The binder covered a patch where an exposed β-strand runs beside a helix, with loops at its rim, on ribosomal RNA large subunit methyltransferase E from Buchnera aphidicola subsp. Baizongia pistaciae. It was an 81-residue minibinder, mutated in steps, and each variant was compared with the incumbent, the best design up to that point. All structures and binding outcomes here were computed, and none was measured.

The target sequence: MSKKRSSSSNRWLNEHFKDKYVKQVHKNKSDIRSRAWFKLDDIQSSNNFLKVGMTVVDLGSSPGSWSGYAVKRVGKKGRVIACDMRPMLPIKDVVFFQGNIKNKCFFNFIETYLCHKKVHVIISDMAPNMTGHYFIDHIQAILLSKLALKMSIKVLSKGGSLLVKSFYGQEFNSFIQDVHVTFSKVKICKPNSSRARSREVYILASGRKM

The starting binder: GVEVKETRRSRTRVIFEADGISDKVFQLADKRLQRLFAQVGMALHGGRIQVLVTYDKPLTKKIREKAKKAVKEAIEEAKAE

In silico complex, binder last:
Amino acid sequence: MSKKRSSSSNRWLNEHFKDKYVKQVHKNKSDIRSRAWFKLDDIQSSNNFLKVGMTVVDLGSSPGSWSGYAVKRVGKKGRVIACDMRPMLPIKDVVFFQGNIKNKCFFNFIETYLCHKKVHVIISDMAPNMTGHYFIDHIQAILLSKLALKMSIKVLSKGGSLLVKSFYGQEFNSFIQDVHVTFSKVKICKPNSSRARSREVYILASGRKM
Amino acid sequence: GVEVKETRRSRTRVIFEADGISDKVFQLADKRLQRLFAQVGMALHGGRIQVLVTYDKPLTKKIREKAKKAVKEAIEEAKAE
């Protein structure tokens, strides 16, 4: 029996005009920094994958919408470690590492900072700068998705979860197969706040095998 | 002055921390520290800078103290800008 899951935020978005959410974002800049916040809220409401006490790593975190969302869900007993090459305005209780996630320095930081504590969830909303060439943009988007997966192999604890932005296209099925190698359960999510014709999807992978 | 503390350590890695660091100072210190160390990373948490230095060989106390001094000087110089 599936449990119906909706957040007050999702229902409110569906029942109220877009301009109310824009005004709320303007008023609460530290809490909601972009529309990406609503995409994560949709996925969390349906899947409850972020829980109190968890350690969450946010890859490509700037401007911080996902980090700000996650830190409230995991609470004071949990933690959020964010990473981006771009600056991010500080978020209360979020550790922000400025650097390239490809660099071993970020992995070394996590390993040293956490000192054997588990990483329960990795979230990634990374996307390329779009060129307008569909094939090129798809390949660059898949490379970022693969980078998030590769980082999961290095950082994520056994049993942990990965939420990664991806895009339908020529390389998508190959990427999904790669995710299945590492995770026992793979779910494709299309947030209510995503545009219907967008090729953007999110992959929620659970049960990190190793 | 800036008080720098060693807060985490492993055989080849050390994290130094200092409080009272603005985002602007954090960005400036990052540039300076990248020039001083072959392998360095930086995080900011509630006004606290965390500087990870990684070495290819086991750390000695002498090496850690030299690194600590270099980190302190880089942050002080960043604050002076």

In the starting model, the binder's third strand paired with the target's strand through backbone hydrogen bonds to Phe96 and Gln98. Side chains from the binder's sheet met the target helix bearing Asn108, Phe109, Glu111, Thr112 and Tyr113, while the binder's first helix lay against target Phe96 and Gln98.

The first step, H45V, replaced a third-strand histidine that rested against target Asp93 and Val95. Its predicted consequence for complex formation was a large loss. The variant had no reliable docked position, so its contacts could not be interpreted. A nonpolar side chain may have been a poor neighbour for the acidic Asp93.

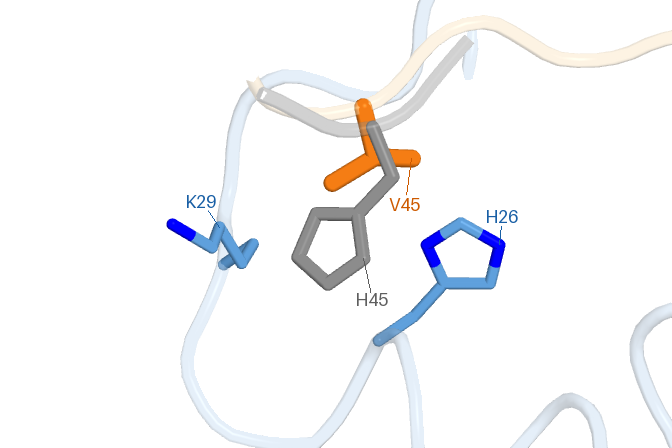
H45V near target His26 and Lys29, with the earlier binder overlaid on the new pose, the old side chain gray, the new one orange and target residues blue. Throughout, dashed lines are the polar contacts of just the one model drawn; the discussion ignores those that don't recur across predictions.

F26Y added a hydroxyl to the ring in the binder's first helix that touched target Phe96 and Gln98. Relative to the incumbent, modelled binding deteriorated sharply, and no dependable complex emerged. The ring's tip may have had neither room nor a hydrogen-bonding partner for a polar group.

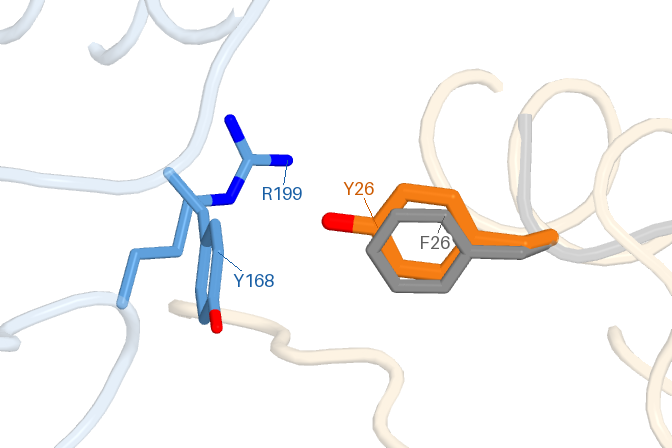
F26Y in overlay, with target Tyr168 and Arg199.

M42A and H45L came together on the third strand, where Met42 bonded through its backbone to target Gln98 and His45 met target Asp93 and Val95. The variant's computed affinity fell far below the incumbent's, and its placement was uncertain. Neither mutation could be blamed alone, although an aliphatic residue at position 45 had again accompanied a loss.

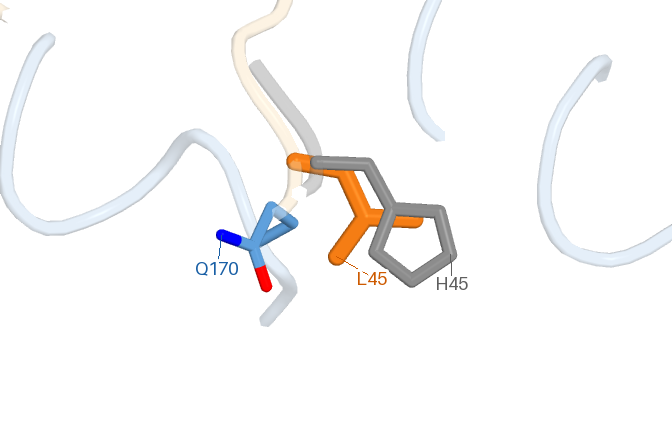
H45L in overlay, with target Gln170.

R13D reversed the charge of a second-strand arginine that lay against target Asn108, hydrogen-bonded to it and formed a salt bridge with Glu111. The prediction was greatly reduced binding, without a settled pose. Aspartate probably gave up the arginine's reach and exchanged attraction to Glu111 for repulsion.

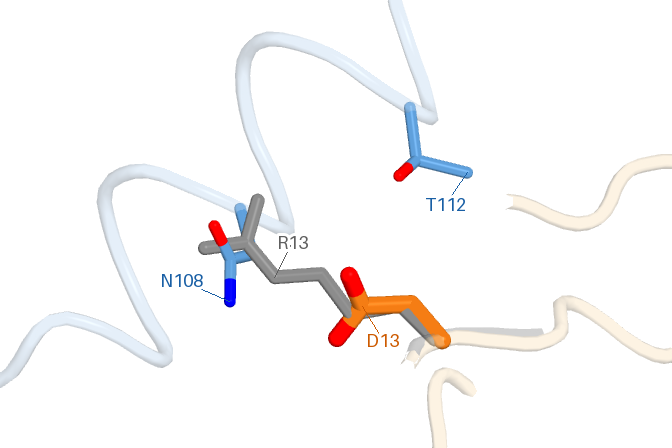
R13D in overlay, with target Asn108 and Thr112.

D23A shortened an aspartate in the binder's first helix that only grazed target Met88. The predicted result was a large gain, and the variant became the incumbent. Ala23 settled against target Phe17 and Pro90. A carboxylate is costly to strip of water, so a methyl group probably suited these nonpolar neighbours better, and alanine's preference for helices may also have helped.

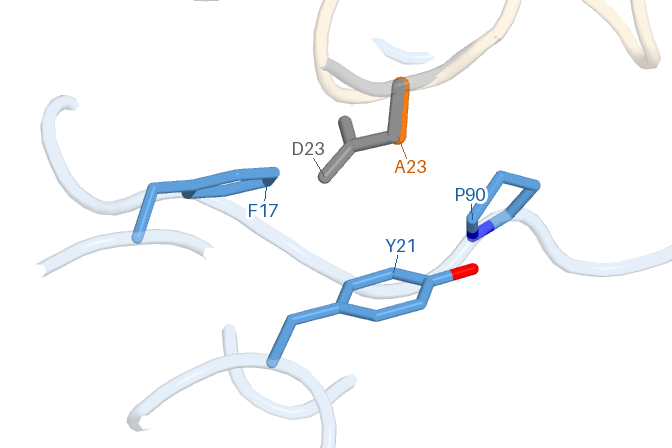
D23A in overlay, with target Phe17, Tyr21 and Pro90.

R13Y put an aromatic ring in place of the arginine that engaged target Asn108 and Glu111. Against the new incumbent, predicted binding deteriorated greatly. Tyr13 still touched Asn108 and hydrogen-bonded to target Thr112, but the salt bridge vanished and the binder shifted. Although contacts formed elsewhere, binder Ile15 left target Phe109 and Tyr113, and binder Arg8 lost its bond to the Tyr113 backbone. Together with R13D, this suggested that position 13 needed a long, positively charged side chain.

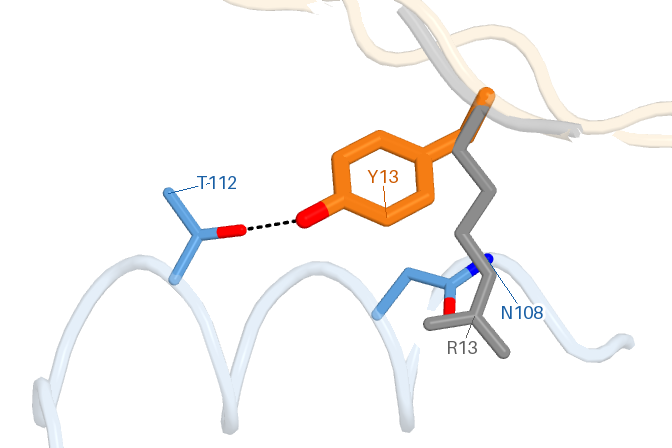
R13Y in overlay, with target Asn108 and Thr112.

L44W and L52Y enlarged two binder leucines. Leu44, on the third strand, shared a backbone hydrogen bond with target Phe96, and Leu52, on the fourth, sat against target Asn108, Phe109 and Thr112. In silico, affinity declined steeply, and the binder could not be placed with confidence. Crowding was a plausible cause, but either ring could have been responsible.

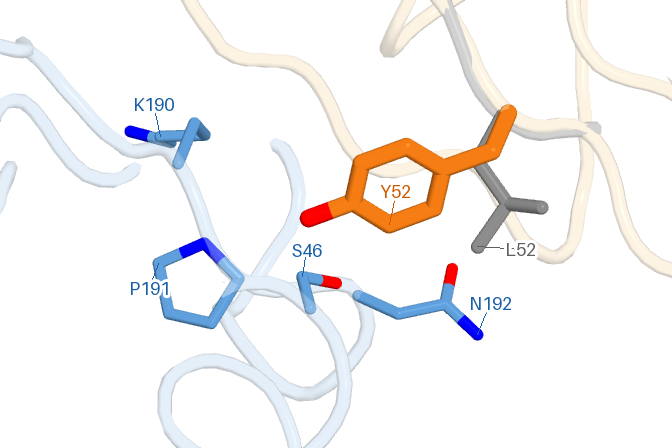
L52Y in overlay, with target Ser46, Lys190, Pro191 and Asn192.

M42V and H45D altered the third-strand methionine paired with target Gln98 and the histidine beside target Asp93 and Val95. The pair was predicted to enhance binding and was carried forward. Val42 kept the backbone bond, Asp45 touched only Val95, and binder Gln50 lost contact with target Phe109. These contacts did not explain the gain, though valine's preference for strands or a small polar residue at position 45 may have contributed.

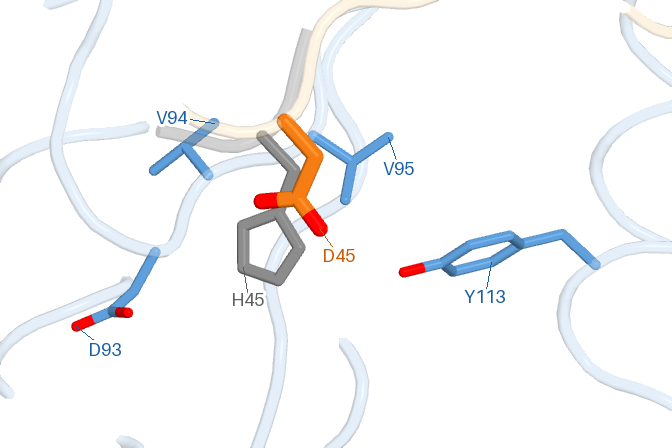
H45D with target Asp93, Val94, Val95 and Tyr113.

V42M restored methionine opposite target Gln98, while Q50I replaced a fourth-strand glutamine that touched target Tyr113. The modelled effect on complex formation was a gain, and both entered the incumbent. Met42 retained the backbone bond, and Ile50 reached target Phe109 as well as Tyr113. Binder Arg13 added contact with target Thr112, whereas binder Ile15 and Phe26 parted from Phe109 and Phe96, respectively. Better nonpolar cover of the aromatic rings by Ile50 was a likely reason, although that mutation was never tested alone.

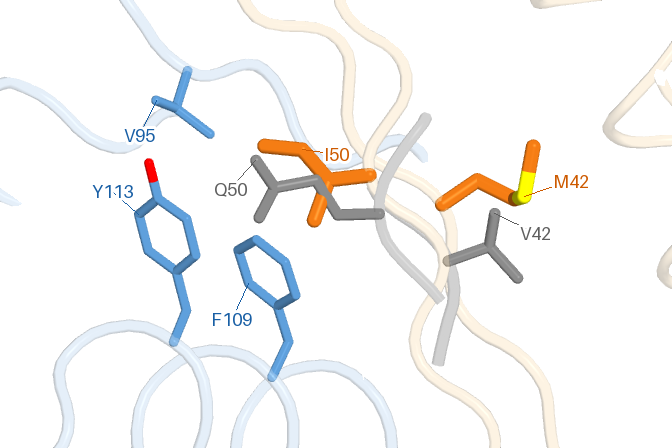
Q50I and V42M with target Val95, Phe109 and Tyr113.

K31L changed a first-helix lysine that brushed target Asn10, and L44Y changed the leucine paired with target Phe96. Predicted binding persisted essentially unchanged, and the incumbent stayed. Leu31 met target Arg5, Asn10 and Leu13, while Tyr44 kept the backbone bond and reached target Pro90. The added packing may have been offset, since binder Lys24 approached the like-charged target Lys18 and binder Arg8 lost its bond to target Tyr113.

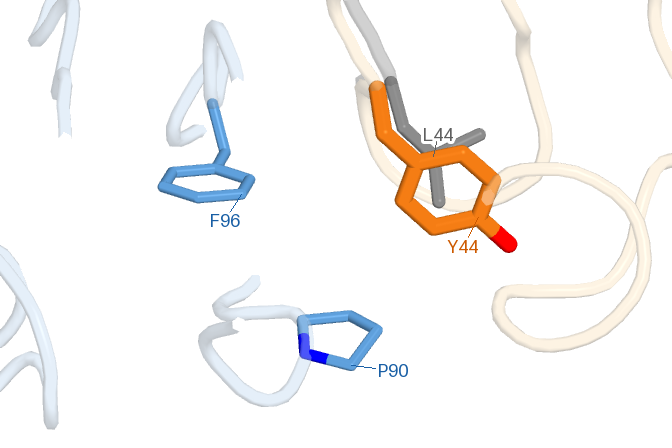
L44Y with target Pro90 and Phe96.

K5E, on the binder's first strand, and S22K, in a loop, altered residues with no persistent target contact. Computed affinity dropped far below that of the incumbent. Neither new side chain engaged the target, but binder Ala23 left target Pro90 and binder Arg13 lost its bond to target Thr112, while binder Arg8 picked up target Cys115. The contacts hardly accounted for so large a loss, which may have reflected indirect effects of charge or loop shape.

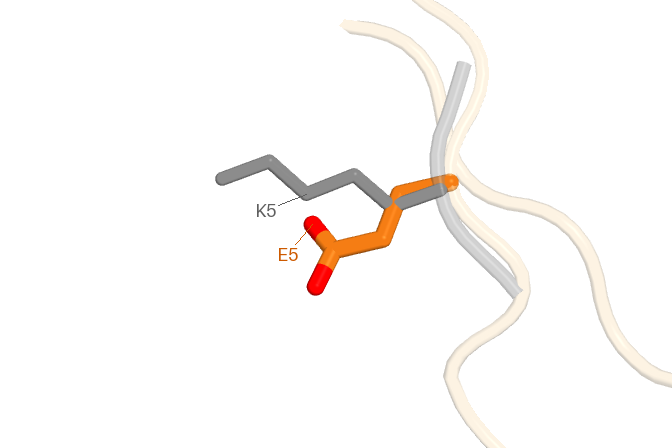
K5E, with no target residue near enough to be drawn.

R8Y replaced the first-strand arginine bonded to the backbone of target Tyr113, and R35Y replaced a first-helix arginine without a steady target partner. The prediction was much weaker binding, with no trustworthy arrangement of the complex. The loss of positive charge or the bulk of the rings might have mattered, but the two sites could not be separated.

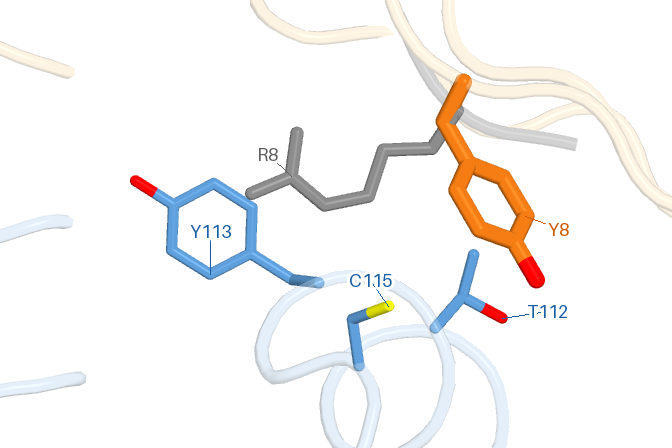
R8Y with target Thr112, Tyr113 and Cys115.

I15M changed a second-strand isoleucine lying on target Thr112 and Tyr113, and G46N changed a loop glycine that skimmed target Pro90 and Val94. The computed consequence was a gain, and this variant became the incumbent. Met15 extended the packing to target Phe109, Asn46 hydrogen-bonded to the backbone and side chain of target Asp93, and binder Phe26 regained target Phe96. Methionine's flexible reach, the new polar anchor or both could have supplied the benefit.

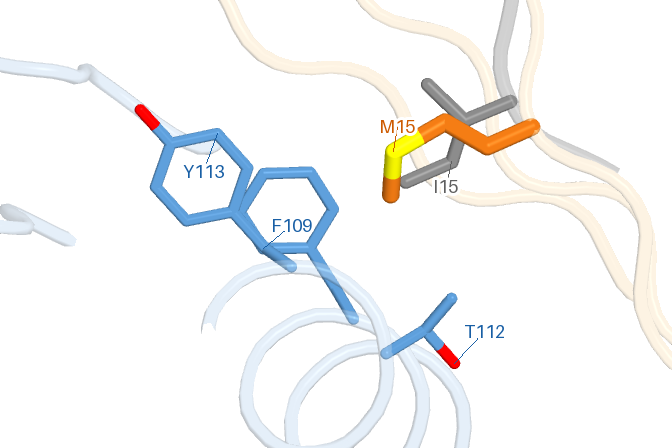
I15M with target Phe109, Thr112 and Tyr113.

D30H replaced a first-helix aspartate that scarcely reached target Gln98, and A43F enlarged a third-strand alanine facing target Phe97 and Phe109. Modelled binding deteriorated severely. His30 packed against Gln98 and bonded to its backbone, and Phe43 added target Phe106. However, binder Met15 lost Phe109, and binder Arg8 and Arg13 lost hydrogen bonds to target Tyr113 and Thr112, respectively. The added bulk may have levered the sheet away from the target helix.

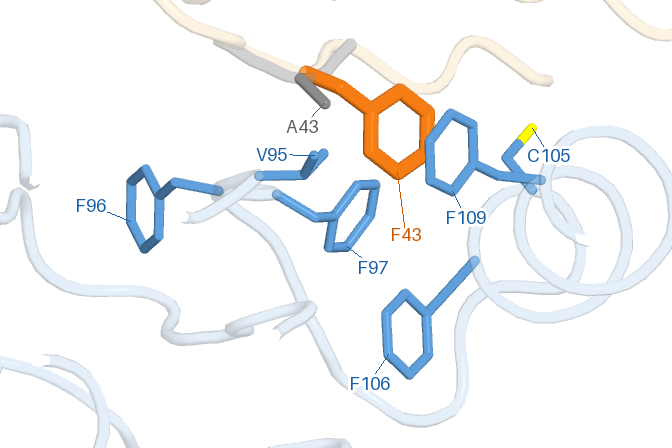
A43F with target Phe97, Phe106, Phe109 and their neighbours.

N46H exchanged the loop asparagine bonded to target Asp93, and L52H the leucine seated on target Asn108, Phe109 and Thr112. In silico, affinity declined relative to the incumbent. His46 gave up Asp93 and only brushed target Lys92. His52 kept the leucine's neighbours and bonded to Thr112, while binder Arg13 lost its own bond there and binder Phe26 left target Phe96. Losing the loop anchor or burying a polar ring may have outweighed a new salt bridge between binder Asp30 and target Arg5.

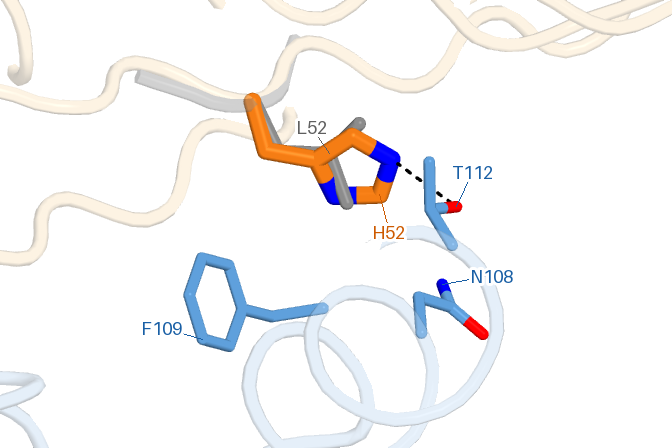
L52H with target Asn108, Phe109 and Thr112.

R8D replaced the arginine then bonded to the backbone of target Thr112 and Tyr113, and Q27E a first-helix glutamine that touched target Pro87 and bonded to Gln98. The pair was predicted to make little difference to binding and was not retained. Asp8 made only glancing contact with Thr112, while Glu27 kept the Gln98 bond. Unless the mutations offset each other, the hydrogen bonds of Arg8 were probably worth little, and their loss alone was unlikely to explain the result for R8Y with R35Y.

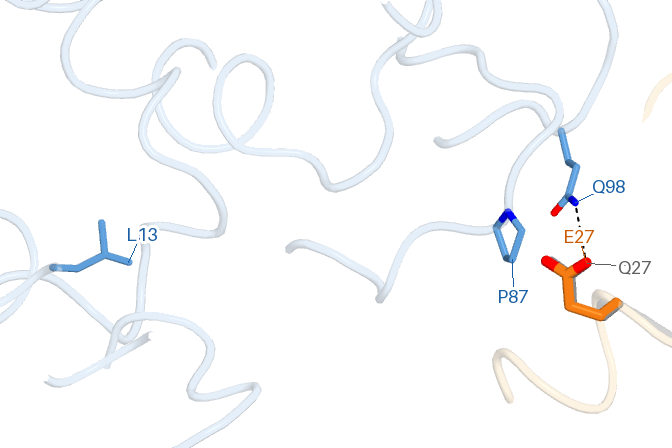
Q27E with target Leu13, Pro87 and Gln98.

M15V shortened the methionine spanning target Phe109, Thr112 and Tyr113, and G41L added a side chain to a third-strand glycine at the fringe of target Phe97 and Cys105. The predicted consequence was a large loss, and no well-defined complex remained. Valine may have fallen short of the target helix, or leucine may have obstructed the strand pairing.

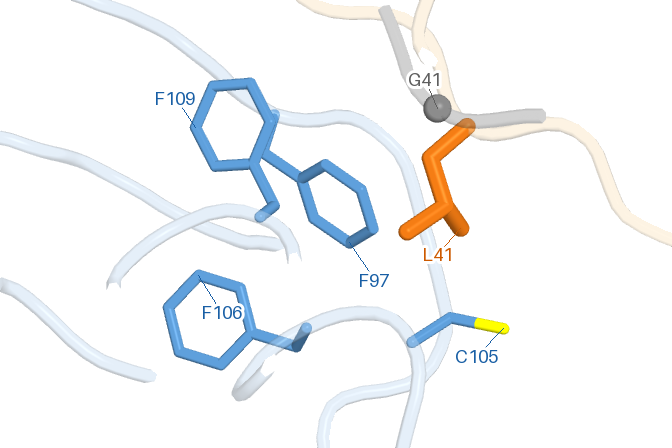
G41L with target Phe97, Cys105, Phe106 and Phe109.

The best design overall was the incumbent established by I15M and G46N, which also carried D23A, H45D and Q50I. Its interface was modelled with confidence, and its predicted binding was far better than that of the starting binder.

Its sequence: GVEVKETRRSRTRVMFEADGISAKVFQLADKRLQRLFAQVGMALDNGRIIVLVTYDKPLTKKIREKAKKAVKEAIEEAKAE

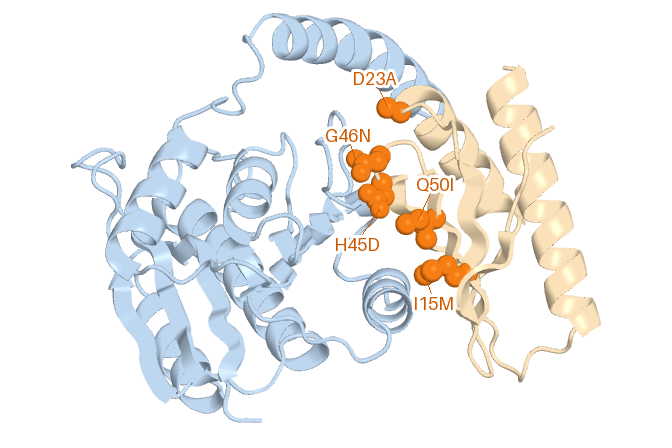
The whole final complex, with the target pale blue, the binder pale orange and side chains that differ from the start as orange spheres.

For this target, the predictions favoured a binder that paired the backbone of positions 42 and 44 with target Gln98 and Phe96 and covered target Phe109 and Tyr113 with nonpolar side chains, here Met15, Ile50 and Leu52. Single mutations gave the firmest guidance: arginine at 13 facing target Glu111, alanine over aspartate at 23 near target Pro90, and phenylalanine over tyrosine at 26. Near target Asp93, the better designs had polar residues, with histidine or aspartate at 45 and asparagine at 46, although most of that evidence came from paired mutations.

The predictions argued against aliphatic residues at binder position 45 and, less certainly, against bulk at 41 and 43, a short side chain at 15, polar rings at 52, and the combinations K5E with S22K and R8Y with R35Y. They did not reliably reward extra contacts, and favoured additions that left the strand pairing and the grip on the target helix in place.